# Fitting a helical minibinder to a PrcB C-terminal domain protein

The target is a PrcB C-terminal domain-containing protein from Polaribacter, possibly represented here by a single domain. Its binding site is made mostly of loops.

Target sequence: MKRIILLLNIIILTNCTNSESENEPEKFPFLIQFVEIGKGNLTGSGFENILETKTIIKNIEDWNSLVSQMNSIENVSNGFATNEINFDTHYIIATILELKSSGWEVEITEITENSDNLVITTKEIDFSTLNYSQPFHIVLIPKTEKEIIFE

Starting binder, 71 residues: QEEEDEEEDLELLKAMFKMFRAAMKEEMERLSSGGGSEEDKRRLKKRYLEMMRFFVEALRALRRRRRRRRQ

In silico complex, binder last:
């Protein structure tokens, strides 16, 4: 019985891929839907050797390299929402802040598509805790050839 | 010569950091499972933060030294 429910969910997901036709030009600006891969903090006090990073990742080699660095002190990728990235259809936006002397959060709040770029809007929150941390937020976006601007 | 010394210092500092981090995690687990007092846990957290500050400052000092020599 529980396996039947699981199979029905799979069928529903595959049917949802049949979207409406997109024959009309998009009007700019508009918001892009993105999917969270991971949000958290590096706890290695800078020993992961990752400087402040705001970038787009377009291939598996660069993604694996970043993940290897992030995991070099403590495994953080175990908490990532997906184990599968299709770089034929999607890219990754990664925001990793500089080392903080307290607990912080960084959140990608909006991704706005303009005619000639994408704008990544973030929010940073200081929780004023007694710790060192390097906050990150990593999301999945549809593949794009437009310039990426971080605000 | 100096470049090799700086790399050796960084690797030593990283190894010390990993050892300290592991020891502090083990001690916190002992206090949690052994019914350690809240005061004992608070003191351990304070000591942990002080040592983390030491490692952060040491790492930054090593990185500043390397940058000056590359100039």
């Amino acid at each position: 019985m529980k396996r039947i429910i699981l199979l029905l969910n799979i069928i529903i997901l595959t049917n949802c891929t049949n979207s409406e036709s997109e024959n009309e030009p998009e009007k700019f600006p508009f918001l892009i839907q993105f999917v969270e891969i991971g949000k958290g903090n590096l706890t290695g006090s800078g020993f992961e050797n990752i400087l402040e990073t705001k970038t787009i990742i377009k291939n598996i080699e660069d993604w694996n390299s970043l993940v290897s660095q992030m995991n070099s002190i403590e495994n953080v990728s175990n908490g990532f929402a997906t184990n599968e990235i299709n770089f034929d259809t999607h890219y990754i936006i990664a925001t990793i802040l500089e080392l903080k002397s307290s607990g912080w959060e960084v959140e990608i709040t909006e991704i706005t598509e303009n005619s000639d770029n994408l704008v990544i809007t973030t929010k940073e929150i200081d929780f004023s805790t007694l710790n060192y941390s390097q906050p990150f937020h990593i999301v999945l976006i549809p593949k794009t050839e437009k310039e990426i601007i971080f605000e | 010569q100096e470049e090799e010394d700086e790399e050796e210092d960084l690797e030593l500092l990283k190894a010390m950091f990993k050892m300290f981090r592991a020891a502090m995690k083990e001690e916190m687990e002992r206090l949690s499972s052994g019914g350690g007092s809240e005061e004992d846990k608070r003191r351990l957290k304070k000591r942990y933060l002080e040592m983390m500050r030491f490692f952060v400052e040491a790492l930054r000092a090593l990185r500043r030294r390397r940058r000056r020599r590359r100039q």

Every structure and binding effect below was predicted by computer rather than measured.

The site had three parts: a loop from target Thr43 to Asn49, including Phe47; a stretch from Ser72 to Glu74; and a patch formed by Leu99 and Leu130 to Tyr132. The binder's first helix faced the first two, while its second helix reached from the loop to the patch. Each trial changed the running best, initially the starting binder.

## The second helix and target Tyr132

Trial 1 made the change L49I, where binder Leu49 had rested against target Leu130. Predicted binding improved over the running best. Isoleucine kept that contact and also reached target Tyr132, so its differently branched shape may have suited this hydrophobic patch better. L49I was carried forward.

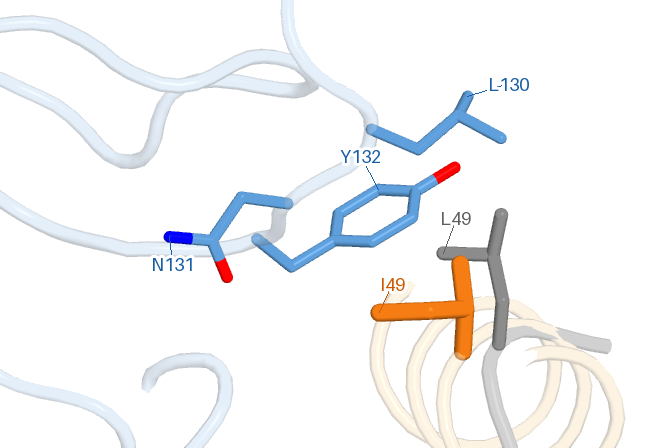
L49I beside target Leu130, Asn131 and Tyr132, with the old side chain in gray, the new one in orange and target residues in blue. Throughout, dashed lines are the polar contacts of just the one model drawn; the text goes by what most predictions agree on, which may be fewer bonds.

Trial 2 combined R53K and F55Y. Binder Arg53 had packed against and hydrogen-bonded to target Tyr132, and binder Phe55 had touched target Phe47. As far as predicted binding went, the pair was highly detrimental. No reliable pose emerged. The added hydroxyl may have fitted poorly beside target Phe47, but neither change was isolated, and both were dropped.

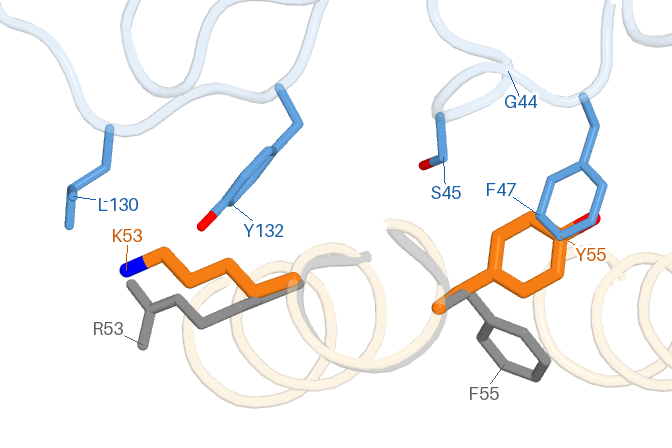
F55Y and R53K, laid onto the earlier pose, near target Phe47 and Tyr132.

## Both helices around target Phe47

Trial 3 introduced K14L, where binder Lys14 had lain across target Phe47 and Ile73. In this variant, the modelled bond with the target was far weaker than in the running best. The complex could not be placed confidently. Lysine's long, flexible chain can touch hydrophobic neighbours while keeping its charge in water, which branched leucine probably could not imitate. Lys14 stayed.

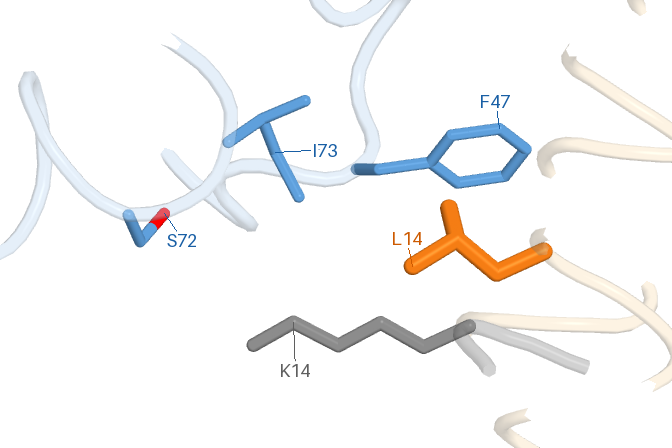
K14L beside target Phe47, Ser72 and Ile73.

Trial 4 brought together K18E, R21D and L59F. Binder Lys18 had touched target Ile73; binder Arg21 had touched it too, hydrogen-bonded to target Thr43 and formed a salt bridge with target Glu74; binder Leu59 had covered target Gly46 and Phe47. Our model estimated that the set greatly diminished binding, leaving no trustworthy pose. Two new acids near target Glu74 plausibly caused repulsion, though the bulkier phenylalanine could have contributed. None was kept.

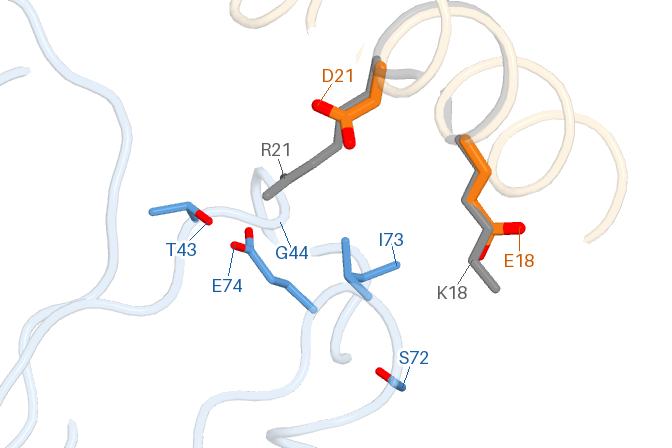
R21D and K18E, laid onto the earlier pose, near target Thr43, Ile73 and Glu74.

Trial 5 tested M52S, R53K and L59R. Binder Met52 and Arg53 had both contacted target Tyr132, and binder Leu59 had lain against target Gly46 and Phe47. Predicted binding held roughly steady versus the running best. Ser52 only grazed the target, while Lys53 still packed against Tyr132 without the hydrogen bond, and binder Ile49 lost touch with that ring. Arg59 preserved leucine's packing and took over binder Arg63's hydrogen bonds to target Asn49 and the Gly46 backbone. Gains and losses may have cancelled, and the running best stood.

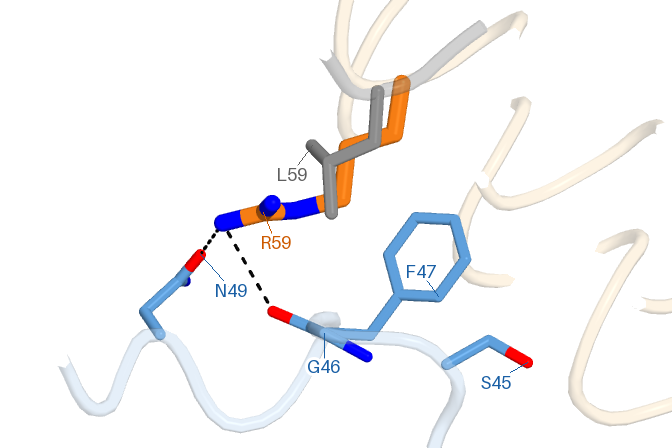
L59R beside target Gly46, Phe47 and Asn49.

## The first helix, from target Thr43 to Glu74

Trial 6 made the change F17Y, where binder Phe17 had packed against target Gly44, Ser45 and Phe47. For predicted binding, this was beneficial. Tyrosine retained the packing and added hydrogen bonds to target Ser45 and the Thr43 backbone, although binder Ile49 slipped off target Tyr132. Loops often expose backbone groups with no partner, and the hydroxyl probably took advantage of that. F17Y joined the running best.

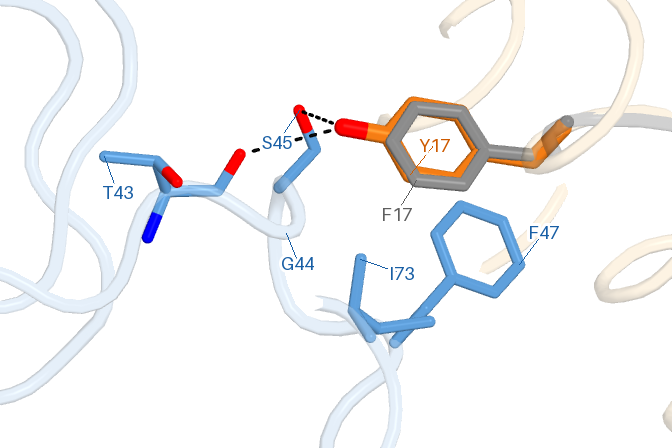
F17Y beside target Thr43, Gly44, Ser45 and Phe47.

Trial 7 tried R21K. Binder Arg21 had hydrogen-bonded to target Thr43's backbone and side chain, packed against Thr43 and Ile73, and paired with Glu74. The variant's computed bond with the target was weaker than in the running best. Lysine kept the backbone bond and salt bridge and leaned on Glu74, but lost the other contacts, which may explain the decline in this setting. Binder Lys25 also lost its salt bridge to Glu74. Arg21 was retained.

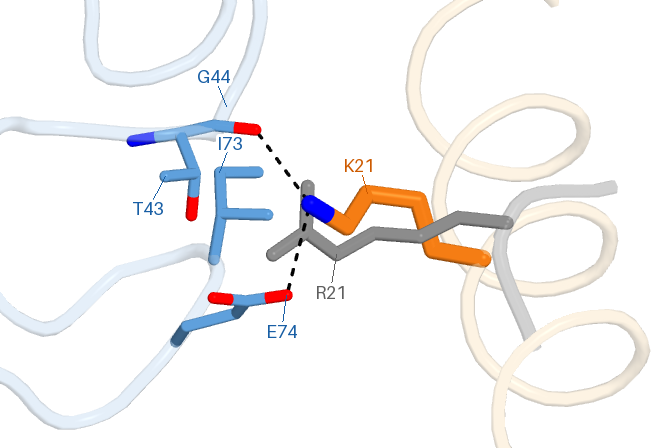
R21K beside target Thr43, Ile73 and Glu74.

Trial 8 tested K18E alone, replacing a binder lysine that had touched target Ile73. Our model estimated that it sharply diminished binding, and gave no dependable pose. A modest packing contact had evidently understated this position's importance, perhaps because an acid here sat too near target Glu74. This change alone could have accounted for trial 4, and it was discarded.

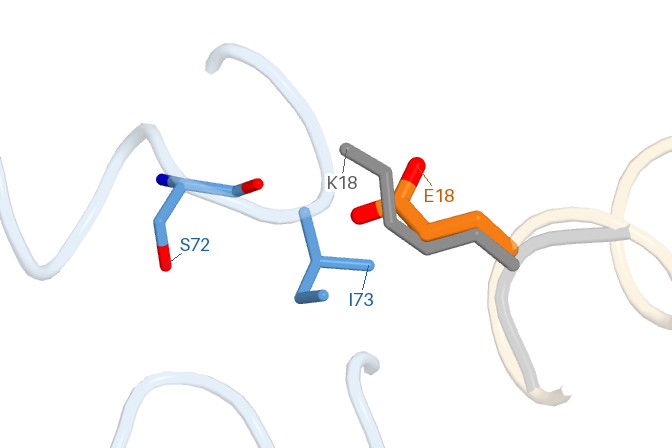
K18E, laid onto the earlier pose, near target Ser72 and Ile73.

Trial 9 introduced Y17V, where binder Tyr17 had packed along the target loop and hydrogen-bonded to Thr43 and Ser45. Predicted binding deteriorated steeply versus the running best, with no convincing pose. Valine lacks both ring and hydroxyl. Since phenylalanine had been tolerated, losing the ring's reach and surface was the likelier problem. Tyr17 stayed.

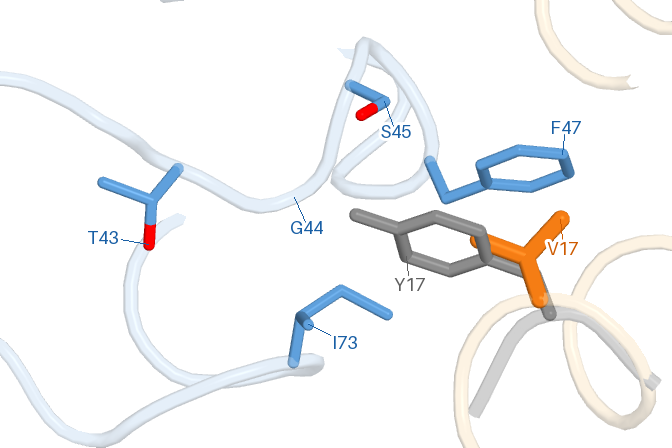
Y17V, laid onto the earlier pose, near target Thr43, Ser45 and Phe47.

Trial 10 paired K14Q with K18R. Both binder lysines had touched target Ile73, and Lys14 had also packed against target Phe47 and hydrogen-bonded to its backbone. As far as modelled binding went, the pair was detrimental. Gln14 kept only the Phe47 packing, while Arg18 held Ile73 and bonded to the target Ser72 backbone. Binder Tyr17 picked up Ile73 but lost its Thr43 bond. The losses may have outweighed the gains, though neither change could be blamed individually. Both were set aside.

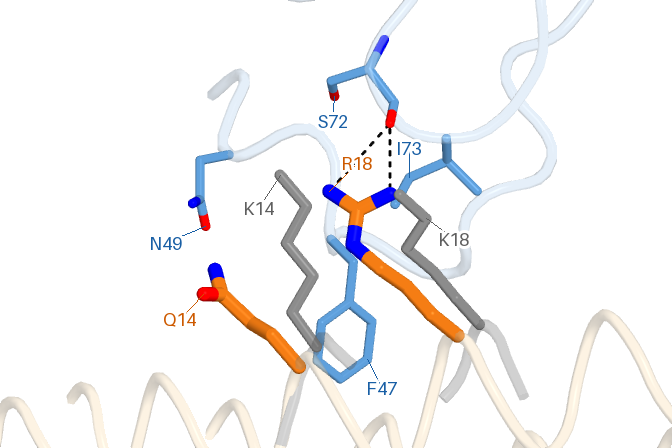
K14Q and K18R beside target Phe47, Ser72 and Ile73.

## Across the face of both helices

Trial 11 combined Y17F, R21K and M52T. Binder Tyr17 and Arg21 had both hydrogen-bonded to target Thr43, and binder Met52 had rested on target Tyr132. In this variant, the predicted bond with the target was much weaker than in the running best, and the pose was uncertain. The first two changes had each been the less favored option in earlier comparisons, so their costs may have accumulated alongside a shorter side chain at 52. All were dropped.

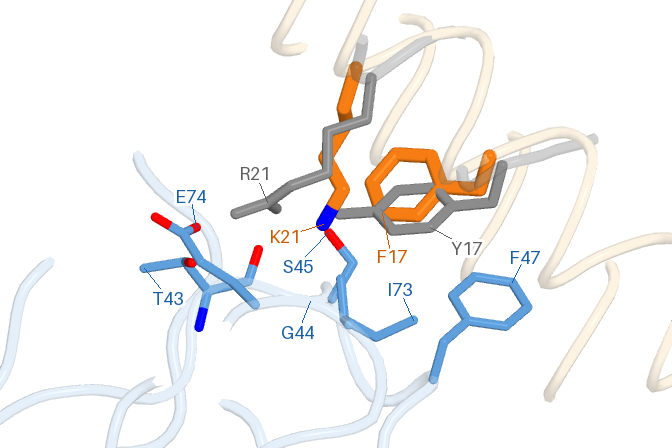
R21K and Y17F, laid onto the earlier pose, near target Thr43, Phe47 and Glu74.

Trial 12 tested K18N, M52Y and V56N. Binder Lys18 had touched target Ile73, binder Met52 target Tyr132, and binder Val56 target Ser45, Leu99 and Tyr132. Our model estimated that the trio severely diminished binding. No pose was reliable enough to read. A lost charge at 18, crowding at 52 or a polar amide in the hydrophobic patch at 56 could each have contributed. The running best was unchanged.

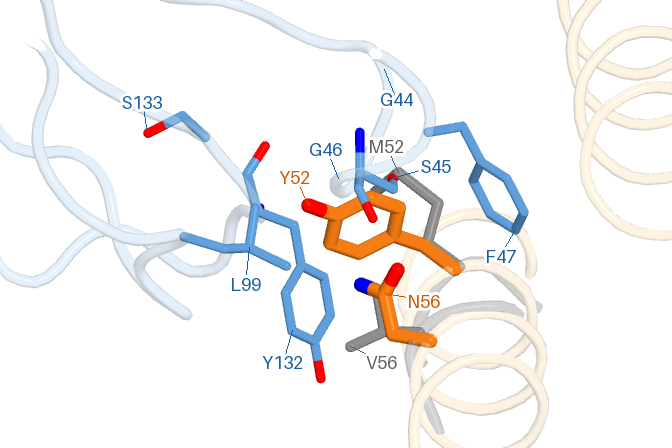
M52Y and V56N, laid onto the earlier pose, near target Ser45, Leu99 and Tyr132.

Trial 13 brought together R21K, R53K and L59R. Binder Arg21 had engaged target Thr43, Ile73 and Glu74, binder Arg53 target Tyr132, and binder Leu59 target Gly46 and Phe47. Predicted binding improved over the running best. Unlike in trial 7, Lys21 kept both Thr43 hydrogen bonds and the Ile73 contact, along with its salt bridge, though binder Lys25 again lost its own. Lys53 stayed on Tyr132, and Arg59 again took over binder Arg63's hydrogen bonds. Binder Tyr17 gained packing against Thr43 and Ile73, and Ile49 regained Tyr132. The whole interface may have settled more snugly, so no single change earned the credit. All three were carried forward.

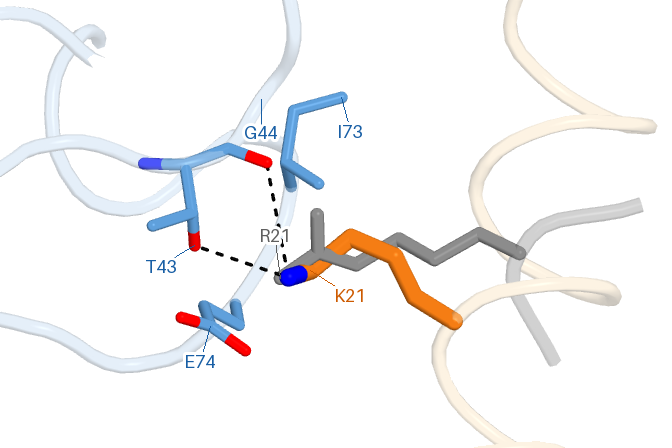
R21K beside target Thr43, Gly44, Ile73 and Glu74.

## Target Ile73, Leu99 and their surroundings

Trial 14 made the change K14I, where binder Lys14 had spanned target Phe47 and Ile73. For predicted binding, this was strongly detrimental. Isoleucine reached only Phe47, and binder Lys21 also lost Ile73. Together with the leucine and glutamine variants, this suggested that lysine's length, and perhaps its charge, mattered here. Lys14 was kept.

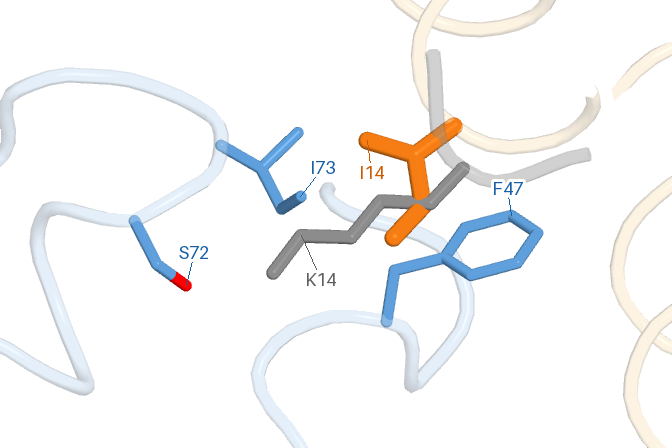
K14I beside target Phe47, Ser72 and Ile73.

Trial 15 introduced R60Y, where binder Arg60 had only brushed target Leu99. The variant's modelled bond with the target was weaker than in the running best. Tyrosine found no lasting contact, and the contacts did not explain the decline. Arg60 stayed.

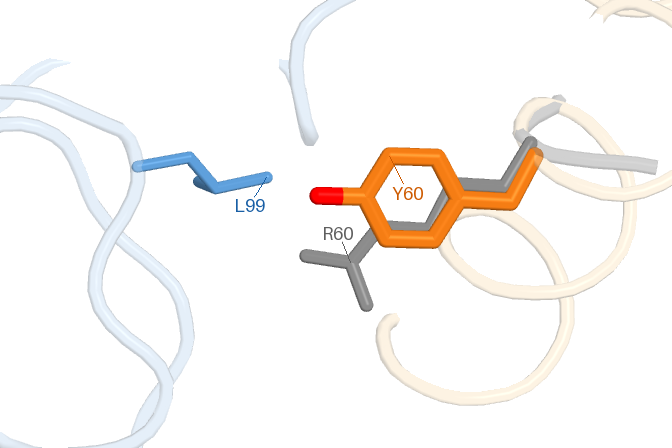
R60Y near target Leu99.

Trial 16 paired K25E with V56I. Binder Lys25 had no consistent partner by then, and binder Val56 had packed against target Ser45, Leu99 and Tyr132. Our model estimated that the pair boosted binding. Ile56 kept the same partners, and binder Ile49 added target Asn131. Binder Lys21 gained packing against target Thr43 and lost it against Glu74, while Tyr17 stopped packing against Thr43. Glu25 sat near the like charge of target Glu74, normally a liability. Fuller packing by isoleucine's extra carbon was a plausible explanation, but it was not isolated. Both changes were carried forward.

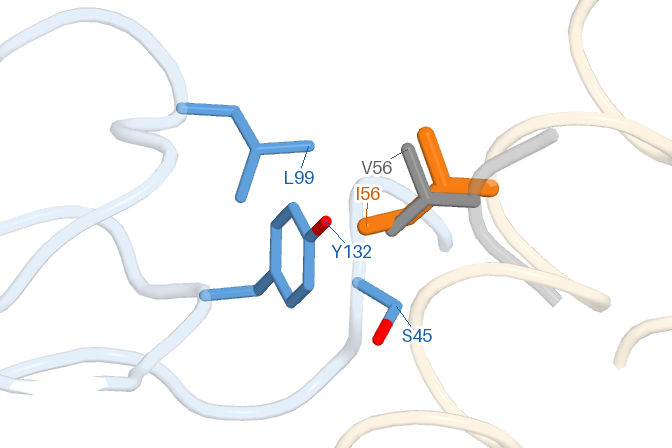
V56I beside target Ser45, Leu99 and Tyr132.

Trial 17 combined Y17N, K21R and K45M. Binder Tyr17 had packed against and hydrogen-bonded to the target loop, binder Lys21 had linked target Thr43, Ile73 and Glu74, and binder Lys45 had skimmed target Leu130. Predicted binding deteriorated sharply versus the running best, without a credible pose. Losing the ring at 17 was the main suspect, given trial 9, though the other changes could not be cleared. None was adopted.

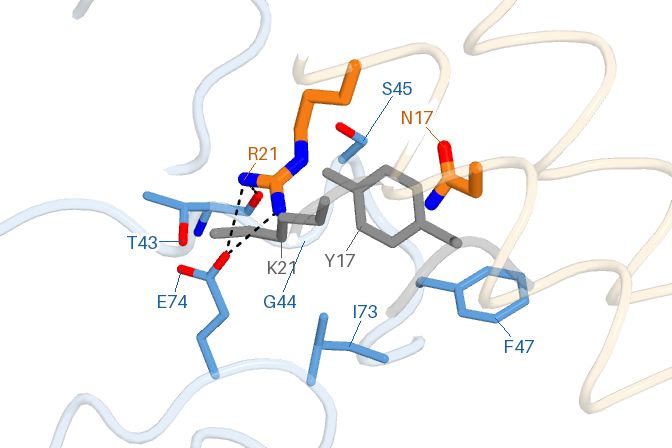
Y17N and K21R, laid onto the earlier pose, near target Thr43, Phe47 and Glu74.

## The interface as a whole

The overall best came from trial 16 and carried F17Y, R21K, K25E, L49I, R53K, V56I and L59R. It was predicted to bind far better than the starting binder, with a confidently modelled interface.

Its sequence: QEEEDEEEDLELLKAMYKMFKAAMEEEMERLSSGGGSEEDKRRLKKRYIEMMKFFIEARRALRRRRRRRRQ

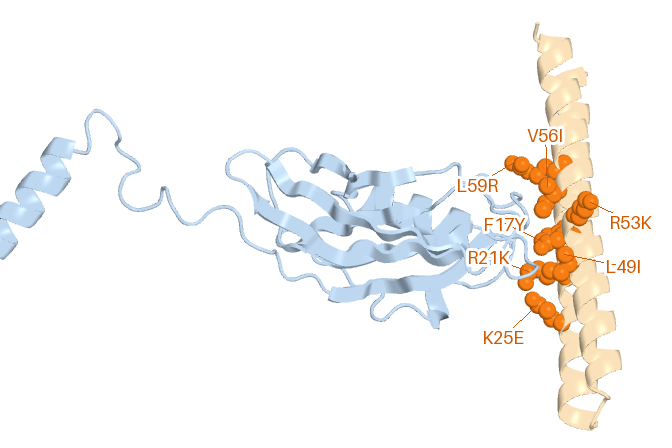
The final complex, with the target in pale blue, the binder in pale orange and side chains that differ from the start as orange spheres.

On the first helix, the predictions favored tyrosine at binder position 17, combining a ring against the target loop with hydrogen bonds to Thr43 and Ser45. Around it they favored long, positive side chains: lysine at 14 and 18 beside target Ile73, and at 21 arginine or lysine, depending on the other changes, to reach target Thr43 and Glu74.

On the second helix, they favored isoleucine at 49 and, as part of a pair, at 56, against the target's hydrophobic patch. Binder Met52 and Lys53 flanked target Tyr132, while Phe55 joined Leu13 from the first helix on target Phe47. Arginine at 59, adopted within a set, offered both packing and hydrogen bonds to the loop.

The predictions argued against small residues at 17, branched hydrophobic residues at 14, an acid at 18 and tyrosine at 60. Acid at 21, asparagine at 56 and tyrosine at 55 also looked risky, although each appeared only alongside other changes.